A binder for this site on peptide deformylase from the Parcubacteria group had to solve a mixed chemical problem. The surface was largely loop, with backbone groups, acidic and basic side chains and a few hydrocarbon patches lying close together. Covering such a surface displaces water, and polar groups that lose their water generally need new partners.

Target sequence: MLDRDAKILRLVAKPIPQKDIGTKKLGDIIAKMKKAVRAEEDGVAIAAPQIGASLRMFVVKGGILPRHPVDQVFINPEMIKASKKKHKVEEGCLSVRYLYGAVDRHEKATITAYDEKGAKKTFGASGLLAQIFQHEIDHLEGVLFTDKAENVRDLPPEKGS

Starting binder sequence: MSIAELARRIARMMHKEMFSLNRLIREADRNGDKEAAEFAQEEHNEMLELFWEFRQYRRSLEQ

Backbone model:
């Protein structure tokens, strides 16, 4: 997992051509992302830039989304609708280790994305799941939650291994 | 076993429960049992919120 100072996290990630969906090359990147998100017991989701691939893709760990017991891949995600109402929520990110703060997020969001098989799907979400979608899409724009956060706190572990 | 390791194990268990609840939701959907699906989805949402809150607590335990 890349650190917050990695330059690739600040790039706008490139769209994945439709012809690349289902290829071994993209599949190997997807497998690396799935491994990375599962390596953390409290992992929720991961964007491709966080593993050094500047591609418009993120993965949500299996079990996090209702009705999705396996890892869900979101290729070329787009937010197509968001509620006007926002709420302030606490965020943290593995690429911004030990920092967290409050971010204004839309309470509801609807996104589209292609799955690993190239099928286009639509996902509506509210609350925490909407927050997760917005957070991961920000990564694809080179935006870290600390860019938007208030009251950012640095809570490094004092000791541990 | 350290407190940090215990917390990691608890997070793993919460994730496994969400996976199990996902299975129940899908089974209820296949059976057309909307009441069972709604109940299991509500349980899943509560577990997800607890899992999210436990992340912050877990980081505090690692200090």
């Amino acid at each position: 997992m890349l650190d917050r100072d990695a330059k690739i996290l600040r790039l706008v990630a490139k769209p994945i051509p439709q012809k690349d969906i289902g290829t071994k090359k993209l599949g190997d990147i997807i497998a690396k992302m799935k491994k990375a998100v599962r390596a953390e017991e409290d992992g929720v989701a991961i964007a491709a830039p966080q593993i050094g691939a500047s591609l418009r893709m993120f993965v949500v760990k299996g079990g996090i989304l209702p009705r999705h017991p396996v890892d869900q891949v979101f290729i070329n995600p787009e937010m197509i609708k968001a509620s006007k109402k926002k709420h302030k929520v606490e965020e943290g990110c593995l690429s911004v280790r030990y920092l967290y703060g409050a971010v204004d997020r839309h309470e509801k969001a609807t996104i589209t994305a292609y799955d690993e098989k190239g099928a286009k799907k639509t996902f509506g979400a509210s609350g925490l799941l909407a927050q997760i979608f917005q957070h991961e899409i920000d990564h694809l724009e080179g935006v870290l939650f600390t860019d938007k956060a208030e009251n950012v706190r640095d809570l490094p572990p004092e000791k541990g291994s | 076993m350290s407190i940090a390791e215990l917390a990691r194990r608890i997070a793993r268990m919460m994730h496994k429960e969400m996976f199990s609840l996902n299975r129940l939701i899908r089974e209820a959907d296949r059976n057309g049992d909307k009441e069972a699906a709604e109940f299991a989805q509500e349980e899943h949402n509560e577990m997800l919120e607890l899992f999210w809150e436990f992340r912050q607590y877990r980081r505090s335990l690692e200090q």

All structures and changes in binding described here were computed, and none was measured.

The binder had 63 residues and two helices. The first ran from target E41 to the target loop spanning K61 to P69. The second met that loop too, then continued past target L128, V44 and D42. Each round was compared with the parent sequence, the best design up to that point.

Round 1 introduced H44K in the second helix, and there was reason to expect weaker binding. The histidine had donated a hydrogen bond to the backbone of target G63 and rested against P66. The lysine variant could not be placed on the target with confidence, so its contacts were uncertain. A flexible, charged chain may have been a poor substitute for a compact ring so near the loop. The parent sequence was retained.

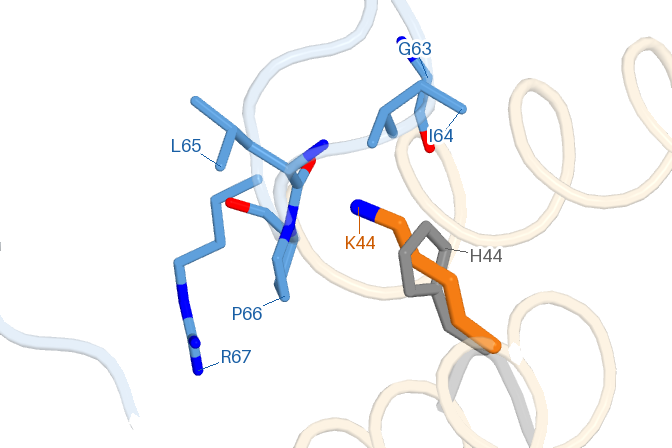
H44K, with the variant laid onto the earlier design's pose, showing the old side chain in gray, the new one in orange and target G63 to R67 in blue. Dashes in these pictures mark polar contacts in a single prediction; the text follows the consensus of the predictions, so the two can differ.

In round 2, R26M in the first helix was expected to strengthen the complex greatly. Both arginine and methionine lay against target R67 and P69, and the only other change was that binder Q63 stopped resting on target E158. Methionine probably preserved the packing while removing a positive charge from beside the target's own arginine. This variant became the parent sequence.

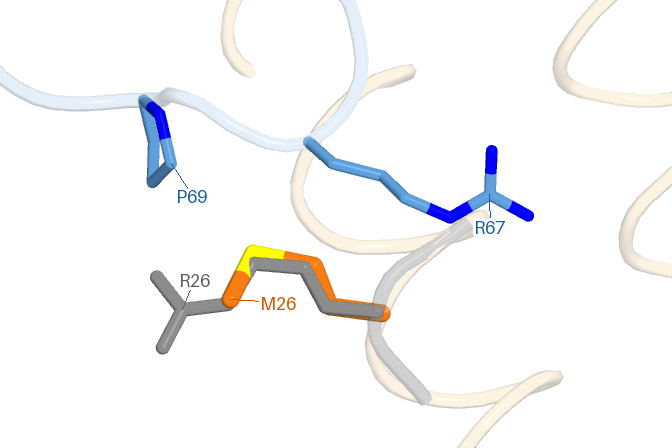
R26M beside target R67 and P69.

Round 3 tested R55G in the second helix, which was predicted to be roughly neutral for affinity. The arginine had contacted target D42 and hydrogen-bonded to its backbone. Glycine hardly reached that residue, while binder F51 gained a contact with target E41. The arginine's interactions appeared dispensable or readily offset, but the mutation was not kept.

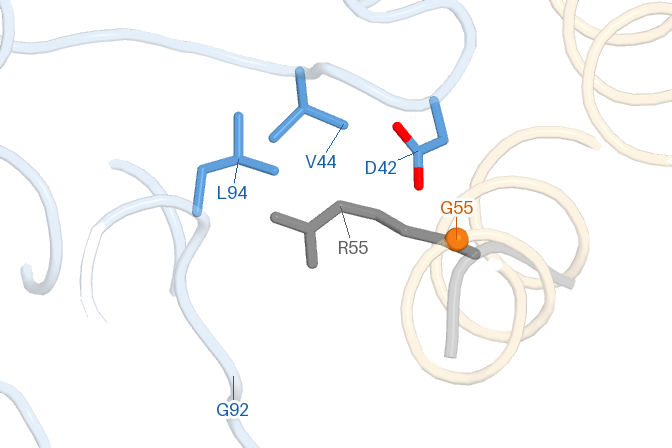
R55G with target D42, V44, G92 and L94.

In round 4, the N22D variant's predicted affinity fell sharply. From the first helix, the asparagine had made hydrogen bonds to the backbone of target G63, L65, R67 and H68, and had packed against P66, R67 and P69. Aspartate lost the bonds to G63 and L65 and the contact with P69, although binder H44 newly touched target I64. An amide can both donate and accept hydrogen bonds, whereas a carboxylate only accepts. The likely cost was a charge held near backbone carbonyls that it could not satisfy. The variant was discarded.

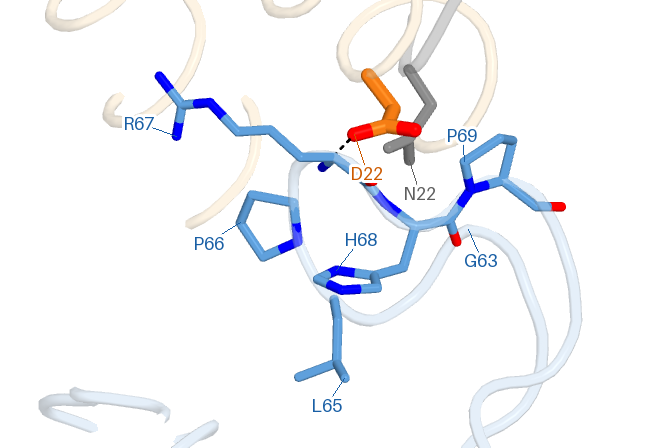
N22D with target G63 and L65 to P69.

Round 5 brought M26W, with reason to expect much weaker binding. Methionine had fitted against target R67 and P69, but the tryptophan variant yielded no reliable arrangement of the complex. The broad, rigid indole may have been too bulky for this spot. Methionine stayed.

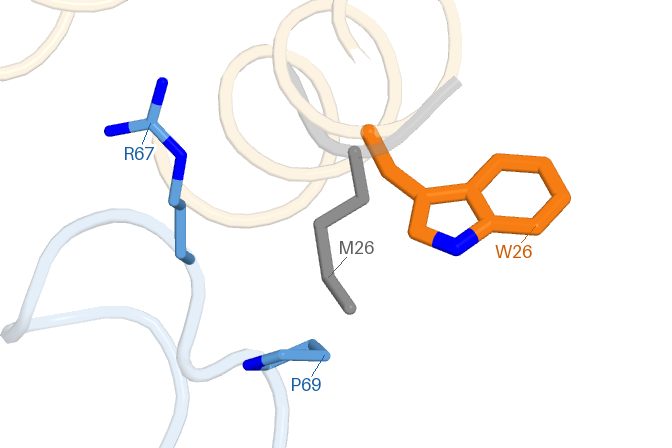
M26W beside target R67 and P69.

In round 6, W52E in the second helix was expected to weaken the complex. Tryptophan had covered target V44 and L128, while glutamate reached only L128. Binder R55 picked up a contact with V44, but binder A11 and R12 lost their packing against target E41, and binder Q56 lost its contact with target Y100. A carboxylate was presumably poor cover for this hydrocarbon patch, and the distant losses suggested a small shift of the whole binder. The mutation was dropped.

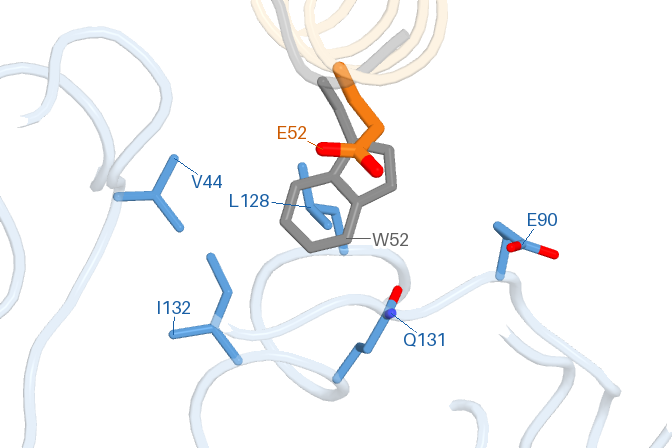
W52E with target V44, E90, L128, Q131 and I132.

Round 7 combined R8K+Q41E, a pair predicted to enhance affinity. At position 8 in the first helix, lysine lay against target E41 just as arginine had. At binder position 41 in the second helix, glutamate kept the contact with target P66 and turned a hydrogen bond with target R67 into a salt bridge. The new charge pair was a plausible explanation, although neither mutation was tested alone. Both entered the parent sequence.

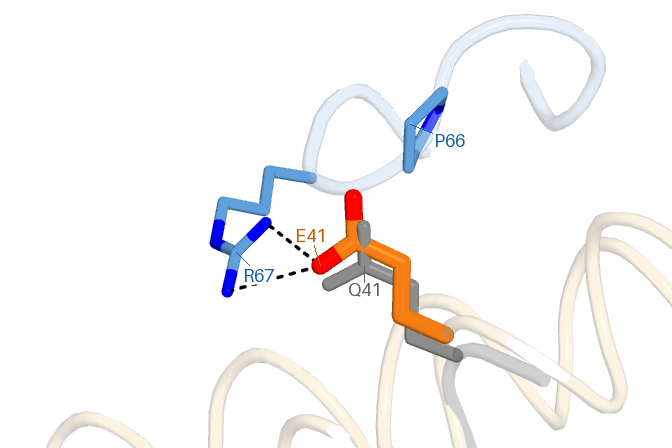
Q41E beside target P66 and R67.

In round 8, the predicted affinity of the K8A+F19L variant increased. Both mutations lay in the first helix. Alanine still touched target E41, as lysine had. Phenylalanine had contacted target P69, and leucine kept that contact while also reaching G63. The branched side chain may have fitted the loop better than a flat ring, though this round could not separate the two mutations. The pair was carried forward.

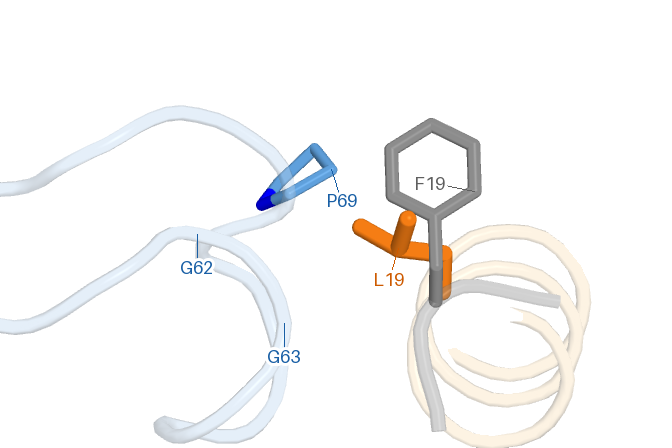
F19L with target G62, G63 and P69.

Round 9 tried A8K+Y57F, and there was reason to expect binding that was neither appreciably stronger nor weaker. Lysine replaced alanine against target E41 without forming a salt bridge. Position 57, in the second helix, had no consistent contact with the target with or without its hydroxyl. The parent sequence stood.

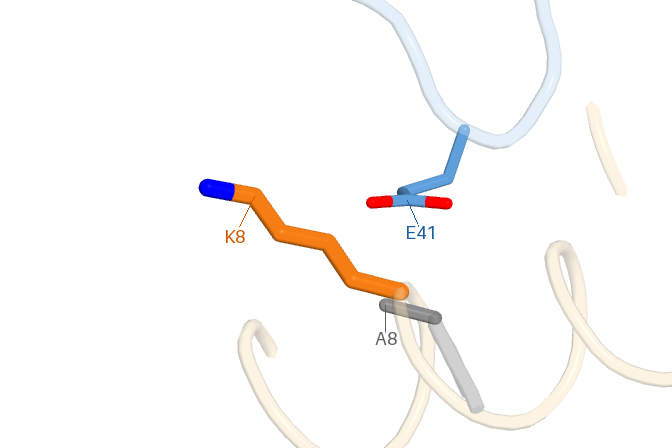
A8K beside target E41.

In round 10, A8K alone was expected to leave the complex about as stable as before, and it was not adopted. Either side chain simply rested against target E41. Because this reversal cost nothing discernible, the gain in round 8 could reasonably be attributed to F19L.

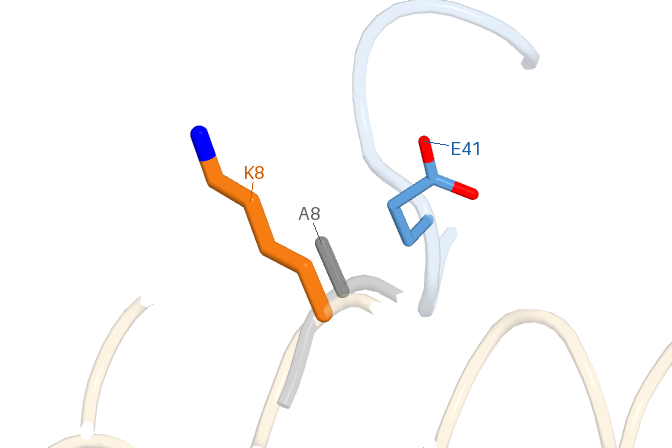
A8K as a single mutation, with target E41.

Round 11 paired A8K+K34D, which was computed to be essentially neutral for affinity. Position 8 again kept its contact with target E41. Position 34, in the second helix, engaged the target neither as lysine nor as aspartate, which probably explained why a full charge reversal mattered so little. Neither mutation was kept.

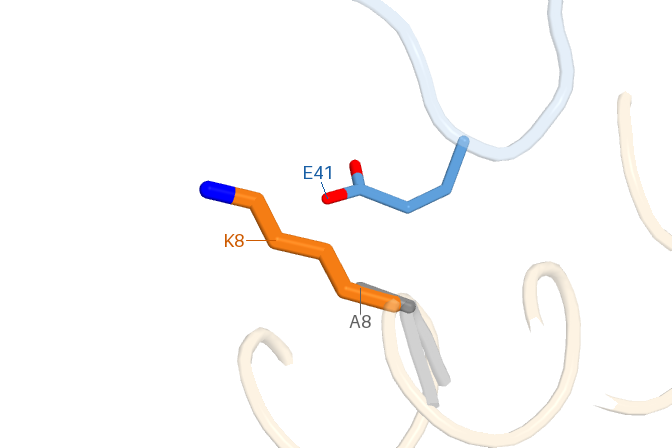
The A8K mutation of A8K+K34D, with target E41.

In round 12, the Y57F variant's predicted affinity was more or less maintained. As in round 9, neither ring made lasting contact with the target, so the hydroxyl apparently had little role in binding. Tyrosine remained.

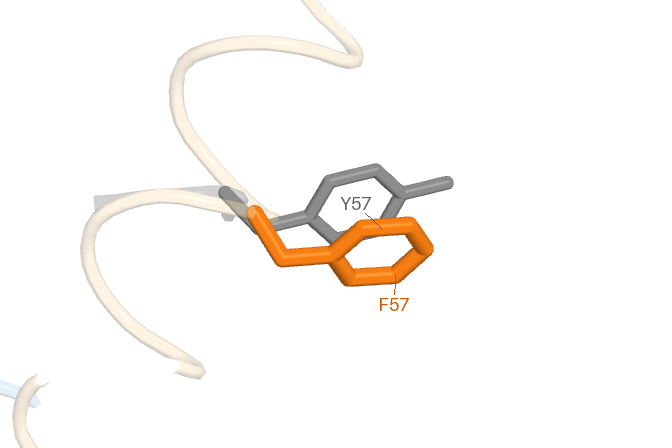
Y57F, with no target residue near enough to be drawn.

Round 13 introduced E42R in the binder's second helix, with little reason to expect any change in binding. Although it adjoined binder E41, this position had no stable contact with the target in either form. Charge appeared to count where a side chain actually met a partner. The parent sequence was unchanged.

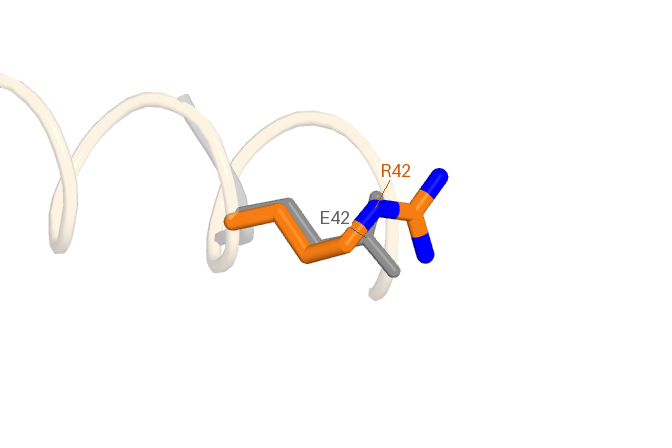
Binder E42R, with no target residue within drawing range.

In round 14, R12H+H44R was expected to weaken the complex severely. In the first helix, histidine at position 12 still touched target E41 but made a hydrogen bond in place of the salt bridge. Arginine at position 44 kept the interactions with target G63 and P66 and added a hydrogen bond to the backbone of I64. The lost charge pair may have been costly, and so may a long cation at position 44, as round 1 had suggested. The two effects could not be separated, and the variant was rejected.

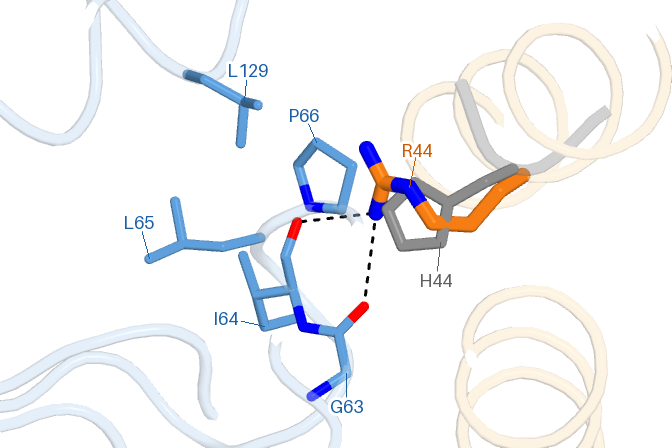
H44R with target G63 to P66 and L129.

Round 15 tested R59L, near the end of the second helix, and the prediction was of little effect on affinity. In the parent sequence, this arginine formed a salt bridge with target D42. Leucine instead packed against target Y100, to which it also made a hydrogen bond involving backbone. One interaction seemed to have been traded for another of similar worth, and arginine was retained.

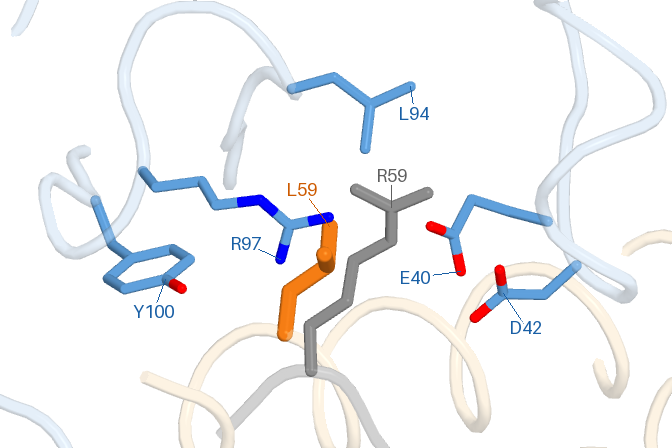
R59L with target E40, D42, L94, R97 and Y100.

In round 16, the D29E variant's computed affinity stayed about level. Both acids reached from the first helix to form a salt bridge with target R67, and the longer glutamate also packed against it. The shared charge appeared to matter more than the chain length. Aspartate stayed.

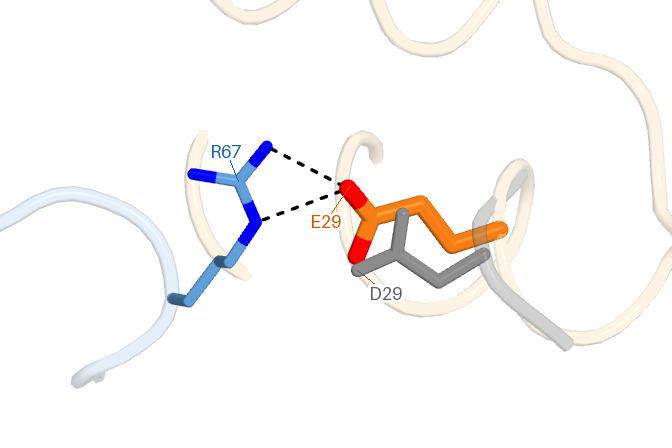
D29E beside target R67.

Round 17 joined E49N+R55L in the second helix, and weaker binding was to be expected. Position 49 only grazed target L128 before and after. Leucine at position 55 still touched target D42 but lost the backbone hydrogen bond and the contact with V44, while binder F51 lost its contact with D42. Since glycine had been tolerated at position 55 in an earlier parent sequence, the missing arginine was an incomplete explanation. Leucine itself or E49N may have contributed. The pair was set aside.

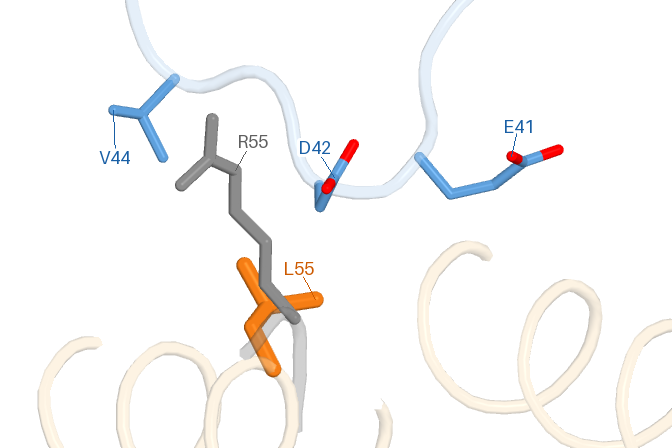
R55L with target E41, D42 and V44.

In round 18, N22A+M26P was expected to leave the stability of the complex largely unchanged. Alanine gave up all the asparagine's hydrogen bonds and touched only target P69, while proline kept R67 but lost P69. Nearby, binder L19, R23 and I25 gained contacts with target G62, P69 and P66, respectively. This repacking may have compensated, although proline normally strains a helix and the contacts did not fully explain the tolerance. The result suggested that N22D had suffered more from its charge than from lost hydrogen bonds alone. The parent sequence was kept.

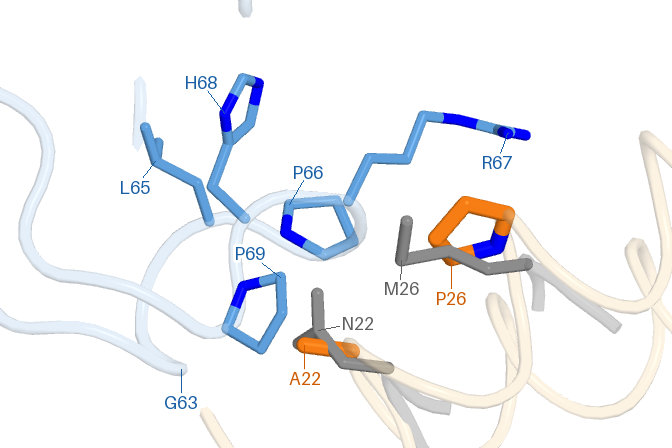
N22A+M26P with target G63 and L65 to P69.

The best design was therefore the one from round 8, which differed from the start by R8A+F19L+R26M+Q41E. Its modelled interface was a confident one, and it was predicted to bind far more strongly than the starting design.

Final binder sequence: MSIAELAARIARMMHKEMLSLNRLIMEADRNGDKEAAEFAEEEHNEMLELFWEFRQYRRSLEQ

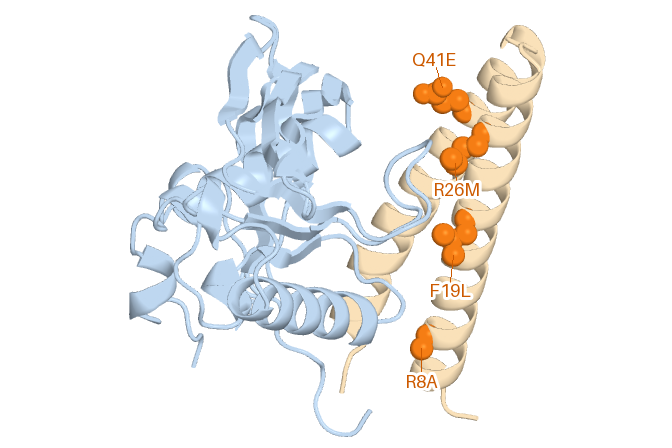
The final complex, with the target in pale blue, the binder in pale orange and the side chains that differ from the start as orange spheres.

Taken together, the predictions favored a binder that fitted closely around the target loop from G62 to P69. They preferred moderately sized nonpolar side chains at binder positions 19 and 26, namely leucine and methionine, and disfavored arginine and tryptophan at 26. Acids at binder positions 29 and 41 complemented target R67. Position 22 was served by a neutral residue, either asparagine or, alongside M26P, alanine, but not by aspartate. Position 44 fared best as histidine, with both variants that carried a long cation there predicted to bind less well.

Beyond the loop, the predictions favored tryptophan over an acid at binder position 52, against target V44 and L128. Binder M18, L48 and F51 covered target I64 and its surroundings, and binder H15 met target K61 and G62, but these were never varied. Binder R12 paired with target E41 and was prudent to keep, though it was never changed alone. Binder positions 8, 34, 42, 57 and 59 tolerated the substitutions tried, and position 55 accepted glycine, with leucine left in doubt.